Designing a nanobody against a Staphylococcus aureus pathogenicity island protein

Target sequence: MQNLLRTSVQENKIFQSLSSQTKSILLKKIMRYKKNDYLQFSTFEDTHISKQEFYILMSDLEDKKLVSKVLEVYSPYTKNSTGLILDEIIHFNDTLICDETDEDFEITPDNVKVKYKVII

Starting nanobody, numbered sequentially along the chain: QVQLQESGGGLVQPGGSLRLSCAASGRFSDSNYMSWFRQAPGKEREFVAVAVDSDGSRFYADSVQGRFTVSRDDAKNTVYLQMNSLKPEDTAVYYCAIISRGSTSLRYQYWGQGTQVTVSS

Modelled complex:
């Protein structure tokens, strides 16, 4: 009742097509998430949901304003996480600097990891 | 001028728990990222966790997700790292670091001196 995230997942067509076992494990995991927690595919691998199915599900939740996409930024020089967690749009004007090399860099598809923040 | 002081490190057996603290002193702007990094001997410093002031967000490196919890007490200007289910690979010096708002460059500006965590039987 108080978990709109759970209810929205149950209504999703990709979710409804999953095996009964995958549905059960996925819902149990989803119920543990609270506002400001982060969803990512690696945490859900043991449910046997495919990567493609997971991202389709996340896109539906984002359209419903239940989660928002964020980017974990990696240094293109060291290949390590910078500890910077950015929205795609809000931070395009800021200069990004690798702490290890002191060199500027830009966000590209190769230096970010996508995650989803629970916003409800 | 901001100064950071970590505490709470020590020796613990695998599967054990520790709670790290980092107290910040001095003046800095609000909406800070208060983060934990760690560095094992001979390895590069790696991100562990961040607590974001502006919206209460918490974020974790994949290697510690589900085992570590970051929290902050803004009245005391202190960030905490609760580390559970510790493994030998968690052995490192743990540093806290802060980003203050208003910079035109996004990087961690202030770093503590570190506290040693050793996970060993």
């Amino acid at each position: 009742m108080q978990n709109l995230l759970r209810t929205s997942v149950q209504e999703n067509k990709i979710f409804q097509s999953l095996s009964s076992q995958t549905k059960s494990i996925l819902l149990k995991k989803i119920m543990r998430y609270k506002k400001n927690d982060y969803l990512q595919f690696s945490t859900f691998e043991d449910t046997h949901i495919s990567k493609q199915e997971f991202y389709i599900l996340m896109s539906d939740l984002e359209d419903k304003k239940l989660v928002s996409k964020v980017l974990e930024v990696y240094s293109p020089y060291t290949k390590n996480s910078t500890g910077l967690i950015l929205d795609e749009i809000i931070h395009f004007n800021d200069t990004l600097i690798c702490d290890e090399t002191d060199e500027d860099f830009e966000i590209t598809p190769d230096n970010v990891k996508v995650k989803y923040k629970v916003i409800i | 001028q901001v100064q950071l002081q970590e505490s709470g490190g020590g020796l613990v057996q695998p599967g054990g728990s520790l709670r790290l603290s980092c107290a910040a002193s001095g003046r800095f702007s609000d909406s800070n990222y208060m983060s934990w990094f760690r560095q094992a001997p001979g390895k590069e410093r790696e991100f562990v966790a961040v607590a974001v002031d502006s919206d209460g967000s918490r974020f974790y490196a994949d290697s510690v997700q589900g085992r570590f919890t970051v929290s902050r007490d803004d009245a005391k200007n202190t960030v905490y790292l609760q580390m559970n289910s510790l493994k030998p690979e968690d052995t490192a010096v743990y540093y806290c670091a802060i980003i203050s708002r208003g910079s035109t460059s996004l990087r961690y500006q202030y770093w503590g001196q570190g506290t040693q965590v050793t996970v060993s039987s």

All structures and outcomes here come from computer models, and none is measured.

1. Q: What consequence does changing the binder's tyrosine 33 to arginine, threonine 104 to arginine, serine 105 to threonine and leucine 106 to tyrosine have for binding?
A: Binding is predicted to strengthen, and this variant becomes the running best. In CDR3, Tyr106 keeps leucine's contacts with target Leu84, Asp94 and Leu96 and its backbone pairing with the strand at Thr95 and Ile97. It also reaches target Ile107 and hydrogen-bonds to His91, suggesting that a ring with a polar tip suits this largely greasy site. Binder Arg104 and the unchanged Arg101 gain salt bridges to target Asp94, while Thr105 hydrogen-bonds to target Thr95. In CDR1, Arg33 bonds to the backbone of target Ile85, which tyrosine only grazed. The changes arrive together, so none earns sole credit.

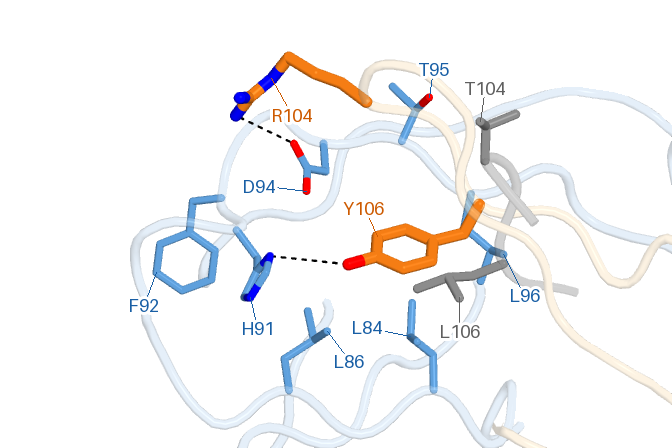
Leucine 106 to tyrosine and threonine 104 to arginine near target His91, Asp94 and Leu96, with old side chains gray, new ones orange and target residues blue. The close-ups each come from a single predicted structure, whose polar contacts are dashed; the text counts only contacts that most of the models share.

2. Q: If the binder's phenylalanine 59 went to leucine, tyrosine 106 to arginine and arginine 107 to lysine, would it lose grip?
A: Yes, its predicted grip loosens sharply, and no reliable complex emerges. In the running best, Phe59 of CDR2 rests against target Tyr38, Glu72, Ile85 and Lys115, a surface leucine may cover less well. Arginine at 106 would bring charge among the target's leucines. Lysine at 107 keeps the charge that pairs with target Asp102, but has a shorter reach.

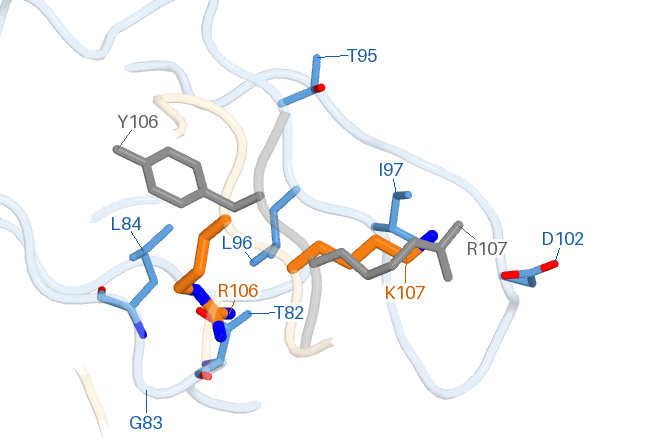
Tyrosine 106 to arginine and arginine 107 to lysine, overlaid on the earlier pose near target Leu84, Leu96 and Asp102.

3. Q: Suppose we change the binder's valine 52 to isoleucine, isoleucine 99 to glycine and arginine 104 to serine. What happens to binding?
A: Predicted binding drops steeply, with no trustworthy placement on the target. Glycine removes the side chain that leans on target Leu84 and may make CDR3 floppier, while serine cannot form a salt bridge to target Asp94. Binder Val52 has no lasting contact to lose.

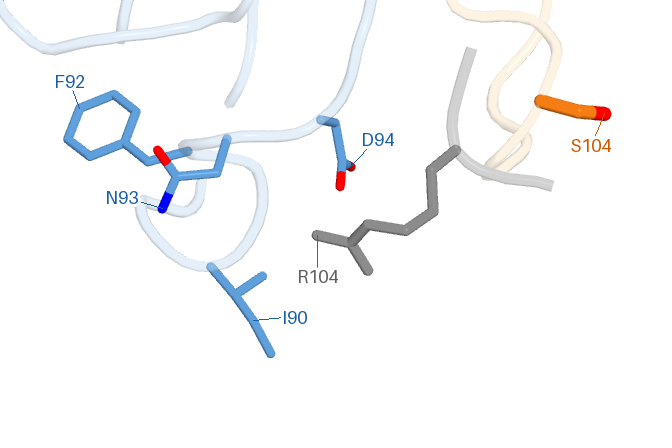
Arginine 104 to serine beside target Asn93 and Asp94.

4. Q: How does binding respond to changing the binder's phenylalanine 28 to isoleucine, arginine 104 to serine, threonine 105 to serine and tyrosine 106 to leucine?
A: It is predicted to become much weaker, and the model settles on no clear pose. The variant gives up side chains that bond to target Asp94, Thr95 and His91. Yet the starting design docks with Ser105 and Leu106, and binder Phe28 has no steady contact, so the contacts do not fully explain the drop.

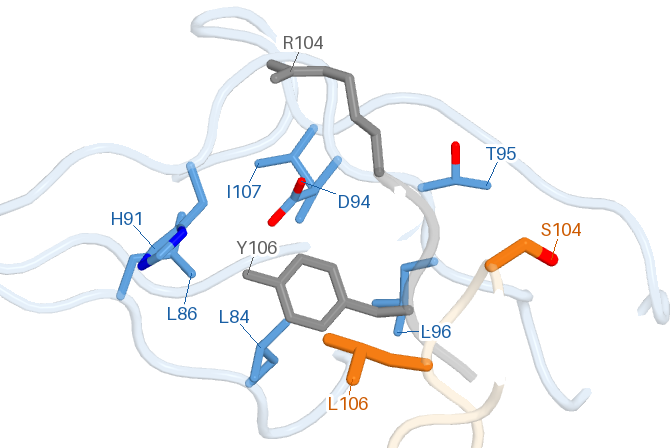
Tyrosine 106 to leucine and arginine 104 to serine near target His91, Asp94 and Leu96.

5. Q: Would the binder lose grip with arginine 58 changed to phenylalanine, phenylalanine 59 to histidine, arginine 107 to methionine and tyrosine 108 to valine?
A: Yes, the modelled grip is far looser, leaving no dependable pose. Methionine lacks the charge that pairs with target Asp102, and valine lacks a hydroxyl for the backbone of target Thr82. Histidine offers target Tyr38 and Ile85 a smaller, more polar ring. Binder Arg58 bonds to target Tyr38 through its backbone, so its side chain's role is unclear.

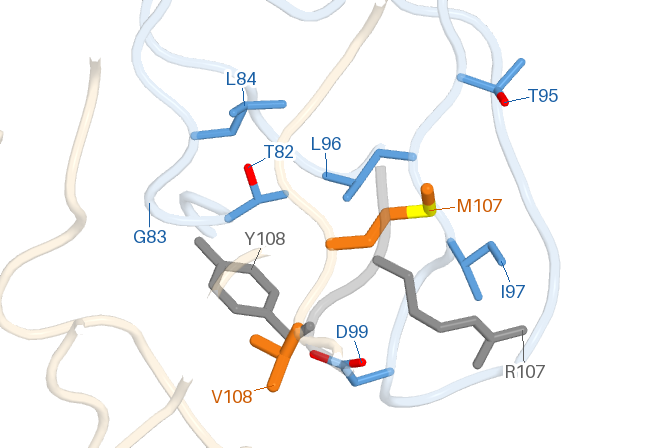
Arginine 107 to methionine and tyrosine 108 to valine, overlaid on the earlier pose near target Thr82, Ile97 and Asp99.

6. Q: Say we change the binder's serine 57 to glutamate, arginine 101 to histidine, arginine 104 to glycine and tyrosine 108 to phenylalanine. What happens to binding?
A: Predicted binding decreases, though the binder still docks. Gly104 keeps the backbone bond to target Thr95, but the salt bridges to target Asp94 give way to a hydrogen bond from His101. Phe108 loses the bond to target Thr82, and Thr105 its bond to target Thr95. New salt bridges, from Glu57 to target Lys117 and Arg107 to target Asp99, apparently do not compensate.

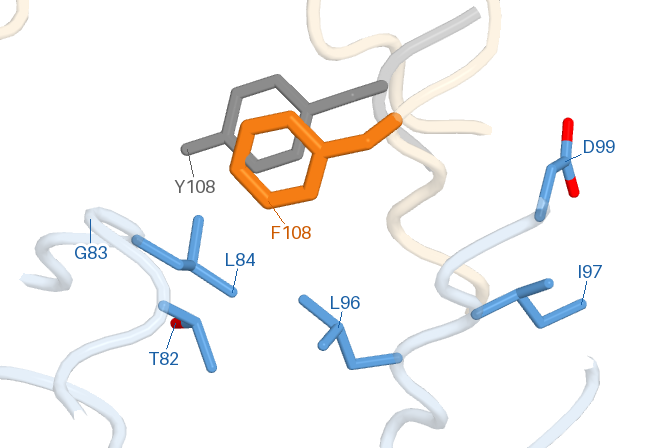
Tyrosine 108 to phenylalanine near target Thr82, Leu96 and Asp99.

7. Q: What does changing the binder's phenylalanine 59 to tryptophan, arginine 104 to histidine and tyrosine 108 to phenylalanine do to binding?
A: Binding is computed to become much weaker. The bulkier Trp59 stays against target Tyr38 and Ile85 but trades Glu72 and Lys115 for Val70 and Lys117. His104 offers target Asp94 a hydrogen bond in place of a salt bridge. Phe108 leaves target Thr82 for Leu96 and the Ile97 backbone, and Thr105 loses its bond to target Thr95. Similar-looking contacts may therefore hide a poorer fit.

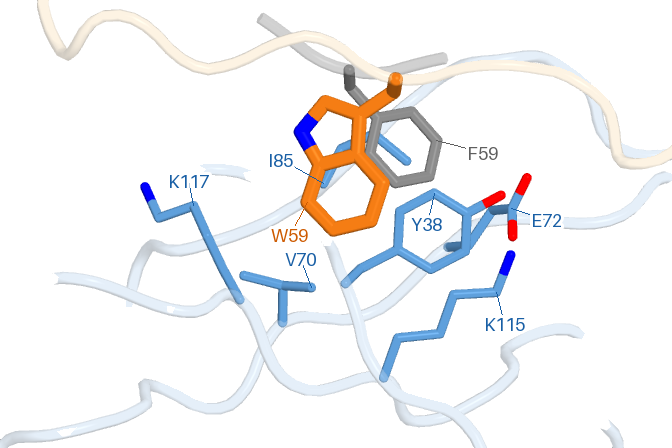
Phenylalanine 59 to tryptophan among target Tyr38, Val70, Glu72 and Ile85.

8. Q: If the binder's serine 57 became alanine, arginine 101 lysine and tyrosine 106 methionine, would its grip loosen?
A: Yes, greatly in the prediction, which finds no convincing complex. Alanine drops the hydroxyl that bonds to target Lys117, and lysine may reach target Asp94 less well. Methionine is greasy enough for the target's leucines but has neither tyrosine's ring nor its hydroxyl for target His91.

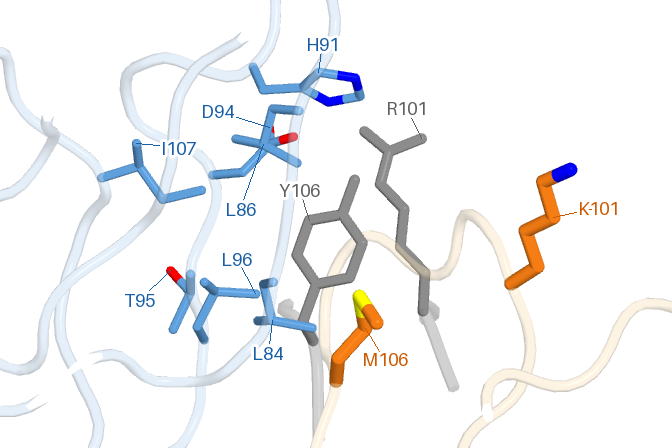
Tyrosine 106 to methionine and arginine 101 to lysine near target His91, Asp94 and Leu96.

9. Q: Suppose we change the binder's arginine 33 to leucine, arginine 58 to lysine, phenylalanine 59 to glycine and tyrosine 106 to arginine. What happens to binding?
A: Predicted binding falls heavily, and the binder's position becomes uncertain. Leucine's side chain cannot hydrogen-bond to the backbone of target Ile85. Glycine leaves nothing to lie against target Tyr38, and arginine again brings charge toward target Leu84 and Leu96. Removing both aromatic rings plausibly undermines CDR2 and CDR3 at once.

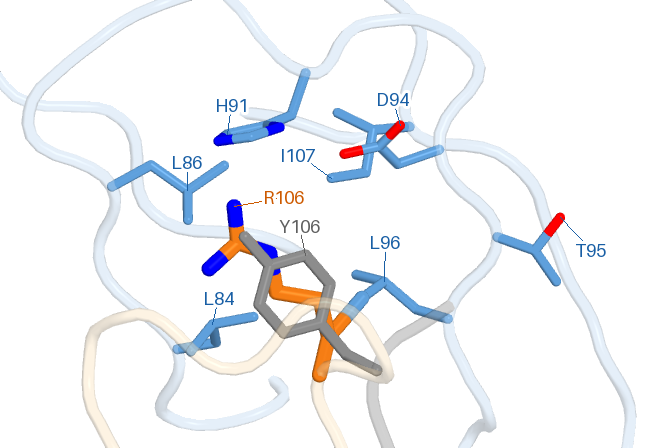
Tyrosine 106 to arginine near target Leu84, His91 and Leu96.

10. Q: What follows for binding from changing the binder's serine 57 to glutamate, arginine 101 to glycine, tyrosine 106 to aspartate and tyrosine 108 to glutamine?
A: Binding is expected to be far weaker, with no credible pose. The variant removes a positive partner of target Asp94 and puts a negative charge near it, so repulsion is a likely factor. Gln108 also replaces the tyrosine that bonds to target Thr82. Glu57 still allows docking in variant 6.

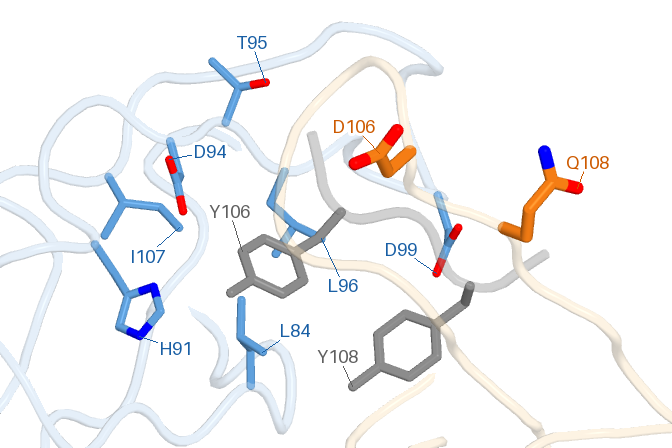
Tyrosine 106 to aspartate and tyrosine 108 to glutamine, overlaid on the earlier pose near target Asp94, Leu96 and Asp99.

11. Q: Would changing the binder's aspartate 55 to asparagine, arginine 104 to isoleucine, tyrosine 106 to histidine and tyrosine 108 to phenylalanine cost it grip?
A: Yes, the computed grip slackens severely, and no firm placement is found. Asn55 and Ile104 lack the charges that pair with target Lys117 and Asp94, respectively. Phe108 lacks the hydroxyl for target Thr82, and His106 may be too short and polar to fill tyrosine's site.

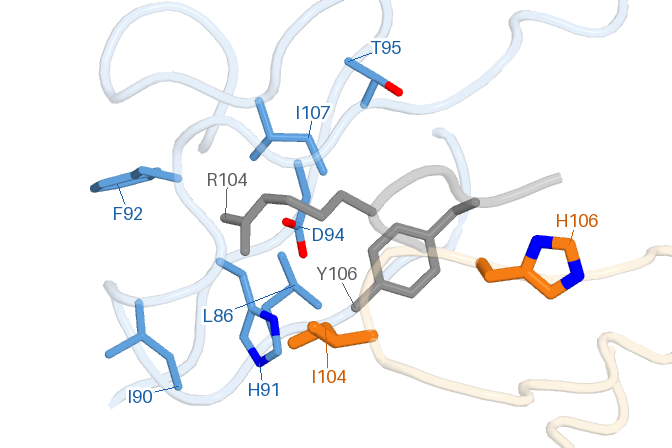
Tyrosine 106 to histidine and arginine 104 to isoleucine, overlaid on the earlier pose near target His91, Asp94 and Ile107.

12. Q: Say we change the binder's serine 29 to phenylalanine, valine 52 to isoleucine, arginine 58 to valine and tyrosine 108 to histidine. What happens to binding?
A: Predicted binding increases, making this variant the running best. His108 trades the bond to target Thr82 for close contact and a hydrogen bond with target Asp99, whose carboxylate plausibly suits a polar ring. Binder Arg45 gains a salt bridge to target Glu100, Phe37 meets target Thr82, and Ser57 meets target Asn36. Ile52 and Val58 only brush target Tyr38 and nearby residues, with the backbone bond from 58 lost, and Phe29 makes no steady contact. His108 is the most visible contributor, but it is not tested alone.

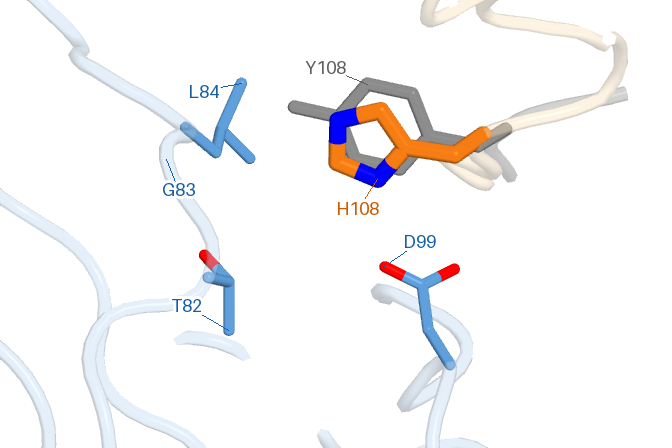
Tyrosine 108 to histidine near target Thr82 and Asp99.

13. Q: How is binding affected by changing the binder's arginine 33 to tyrosine, isoleucine 52 to aspartate, serine 57 to glycine and tyrosine 106 to histidine?
A: It is predicted to weaken greatly, without a reliable pose. The variant removes the side chains that hydrogen-bond to target Ile85 and Tyr38, from 33 and 57 respectively. Asp52 would place a charge near those same hydrophobic residues, and His106 again shortens the ring that reaches target His91.

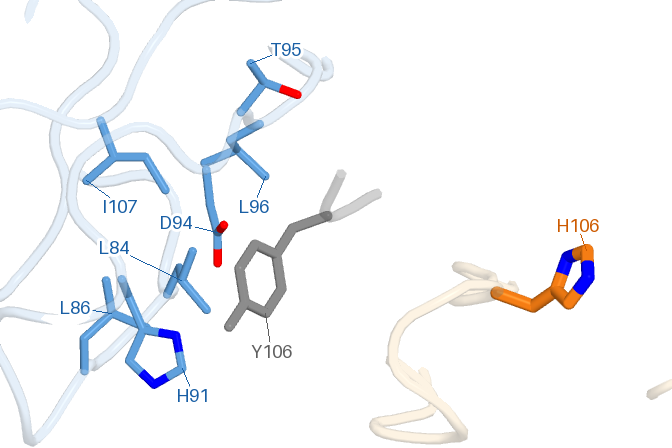
Tyrosine 106 to histidine, overlaid on the earlier pose near target Leu84, His91 and Leu96.

14. Q: If the binder's phenylalanine 29 went to serine, arginine 104 to proline, threonine 105 to glycine and histidine 108 to tyrosine, would it lose grip?
A: Yes, its predicted grip is much looser, and it docks differently. Pro104, which has no backbone NH, loses the bonds to target Thr95 and Asp94 and merely grazes Thr82. Gly105 pairs with the backbone of target Asp99, while Ser29 stays out of contact. Tyr108 now occupies Tyr106's former site among target Leu84, His91 and Leu96. The loop appears to slip along the strand, and refilling that site does not rescue it.

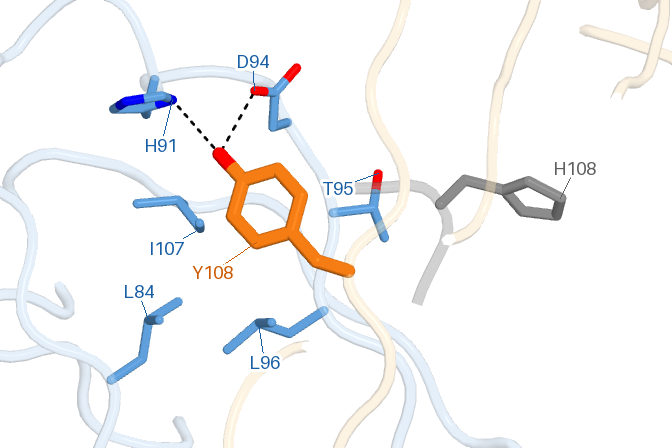
Histidine 108 to tyrosine near target Leu84, His91 and Leu96, with the old binder overlaid on the variant's pose.

15. Q: Suppose we change the binder's serine 57 to phenylalanine, phenylalanine 59 to tyrosine, isoleucine 99 to leucine and tyrosine 106 to aspartate. What happens to binding?
A: Modelled binding decreases sharply, and no clear complex forms. Phe57 cannot keep serine's hydrogen bond to target Tyr38 and, with Tyr59, may crowd that surface. Leu99 keeps a greasy side chain for target Leu84, whereas Asp106 again puts an acid among leucines and near target Asp94.

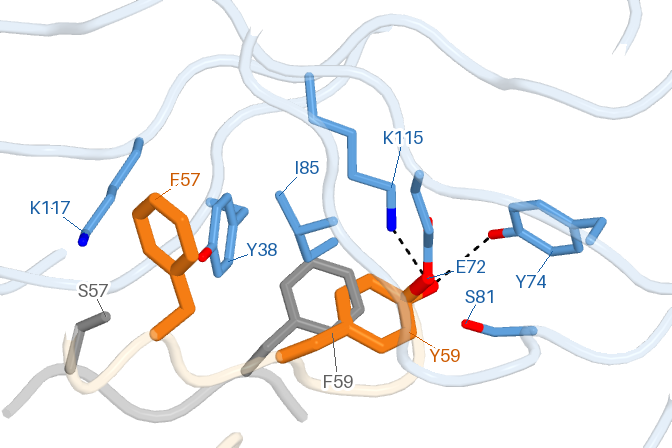
Phenylalanine 59 to tyrosine and serine 57 to phenylalanine near target Tyr38, Glu72 and Lys117.

16. Q: What consequence does changing the binder's asparagine 32 to aspartate, isoleucine 99 to leucine and serine 103 to glycine have for binding?
A: Binding is predicted to strengthen, and this variant becomes the running best. Positions 32 and 103 make no steady contact before or after, and Leu99 touches target Leu84 more lightly than isoleucine does. The gains lie elsewhere: binder Asp55 bonds through its backbone to target Asn36, Ser57 settles against target Tyr38, and Asp62 hydrogen-bonds to target Ser42. The changed residues' own contacts do not explain the result, though the loops may sit more comfortably.

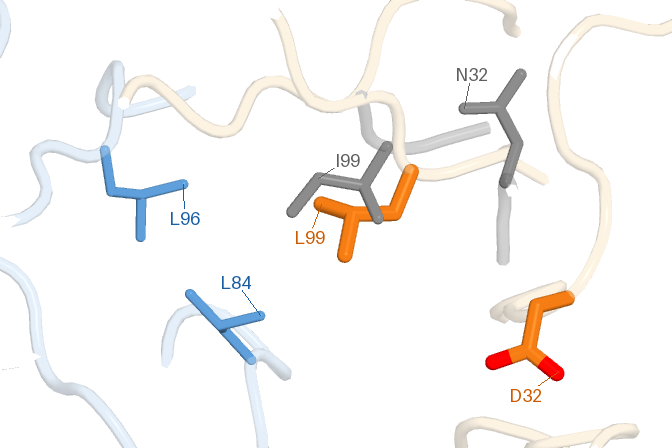
Isoleucine 99 to leucine and asparagine 32 to aspartate, with target Leu84 and Leu96.

The overall best design carries the changes from variants 1, 12 and 16. It is predicted to bind far better than the starting design, with a confidently modelled interface.

Final sequence: QVQLQESGGGLVQPGGSLRLSCAASGRFFDSDRMSWFRQAPGKEREFVAVAIDSDGSVFYADSVQGRFTVSRDDAKNTVYLQMNSLKPEDTAVYYCAILSRGGRTYRHQYWGQGTQVTVSS

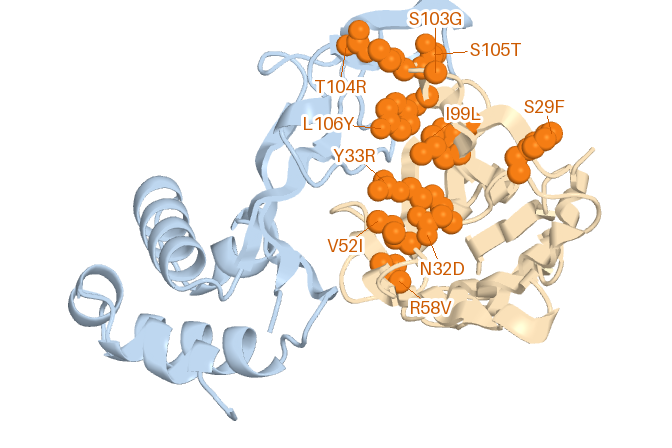
The whole final complex, with the target pale blue, the binder pale orange and side chains that differ from the start as orange spheres.

The predictions favor a CDR3 whose backbone pairs with the target strand at Thr95 and Ile97. Its centerpiece is binder Tyr106, with the ring among target Leu84, Leu86, Leu96 and Ile107 and a hydrogen bond to target His91. Around it, the target's acids favor basic or polar binder partners: Arg101 and Arg104 for target Asp94, Arg107 for target Asp102, His108 for target Asp99, and framework Arg45 for target Glu100. Binder Thr105 adds a hydroxyl for target Thr95.

On the neighboring surface, the predictions favor binder Phe59 against target Tyr38 and Ile85, a small polar Ser57, an acidic Asp55 for target Lys117, and Arg33 for the target Ile85 backbone. Framework Phe47 covers target Ser81 and Gly83, while binder Glu44 and Asp62 add hydrogen bonds.

The predictions disfavor charged or smaller side chains at binder 106, loss of the arginines facing target Asp94, proline in the paired stretch, and replacements for binder Phe59, even aromatic ones. Every variant combines several changes, so these preferences are inferred from the pattern across variants.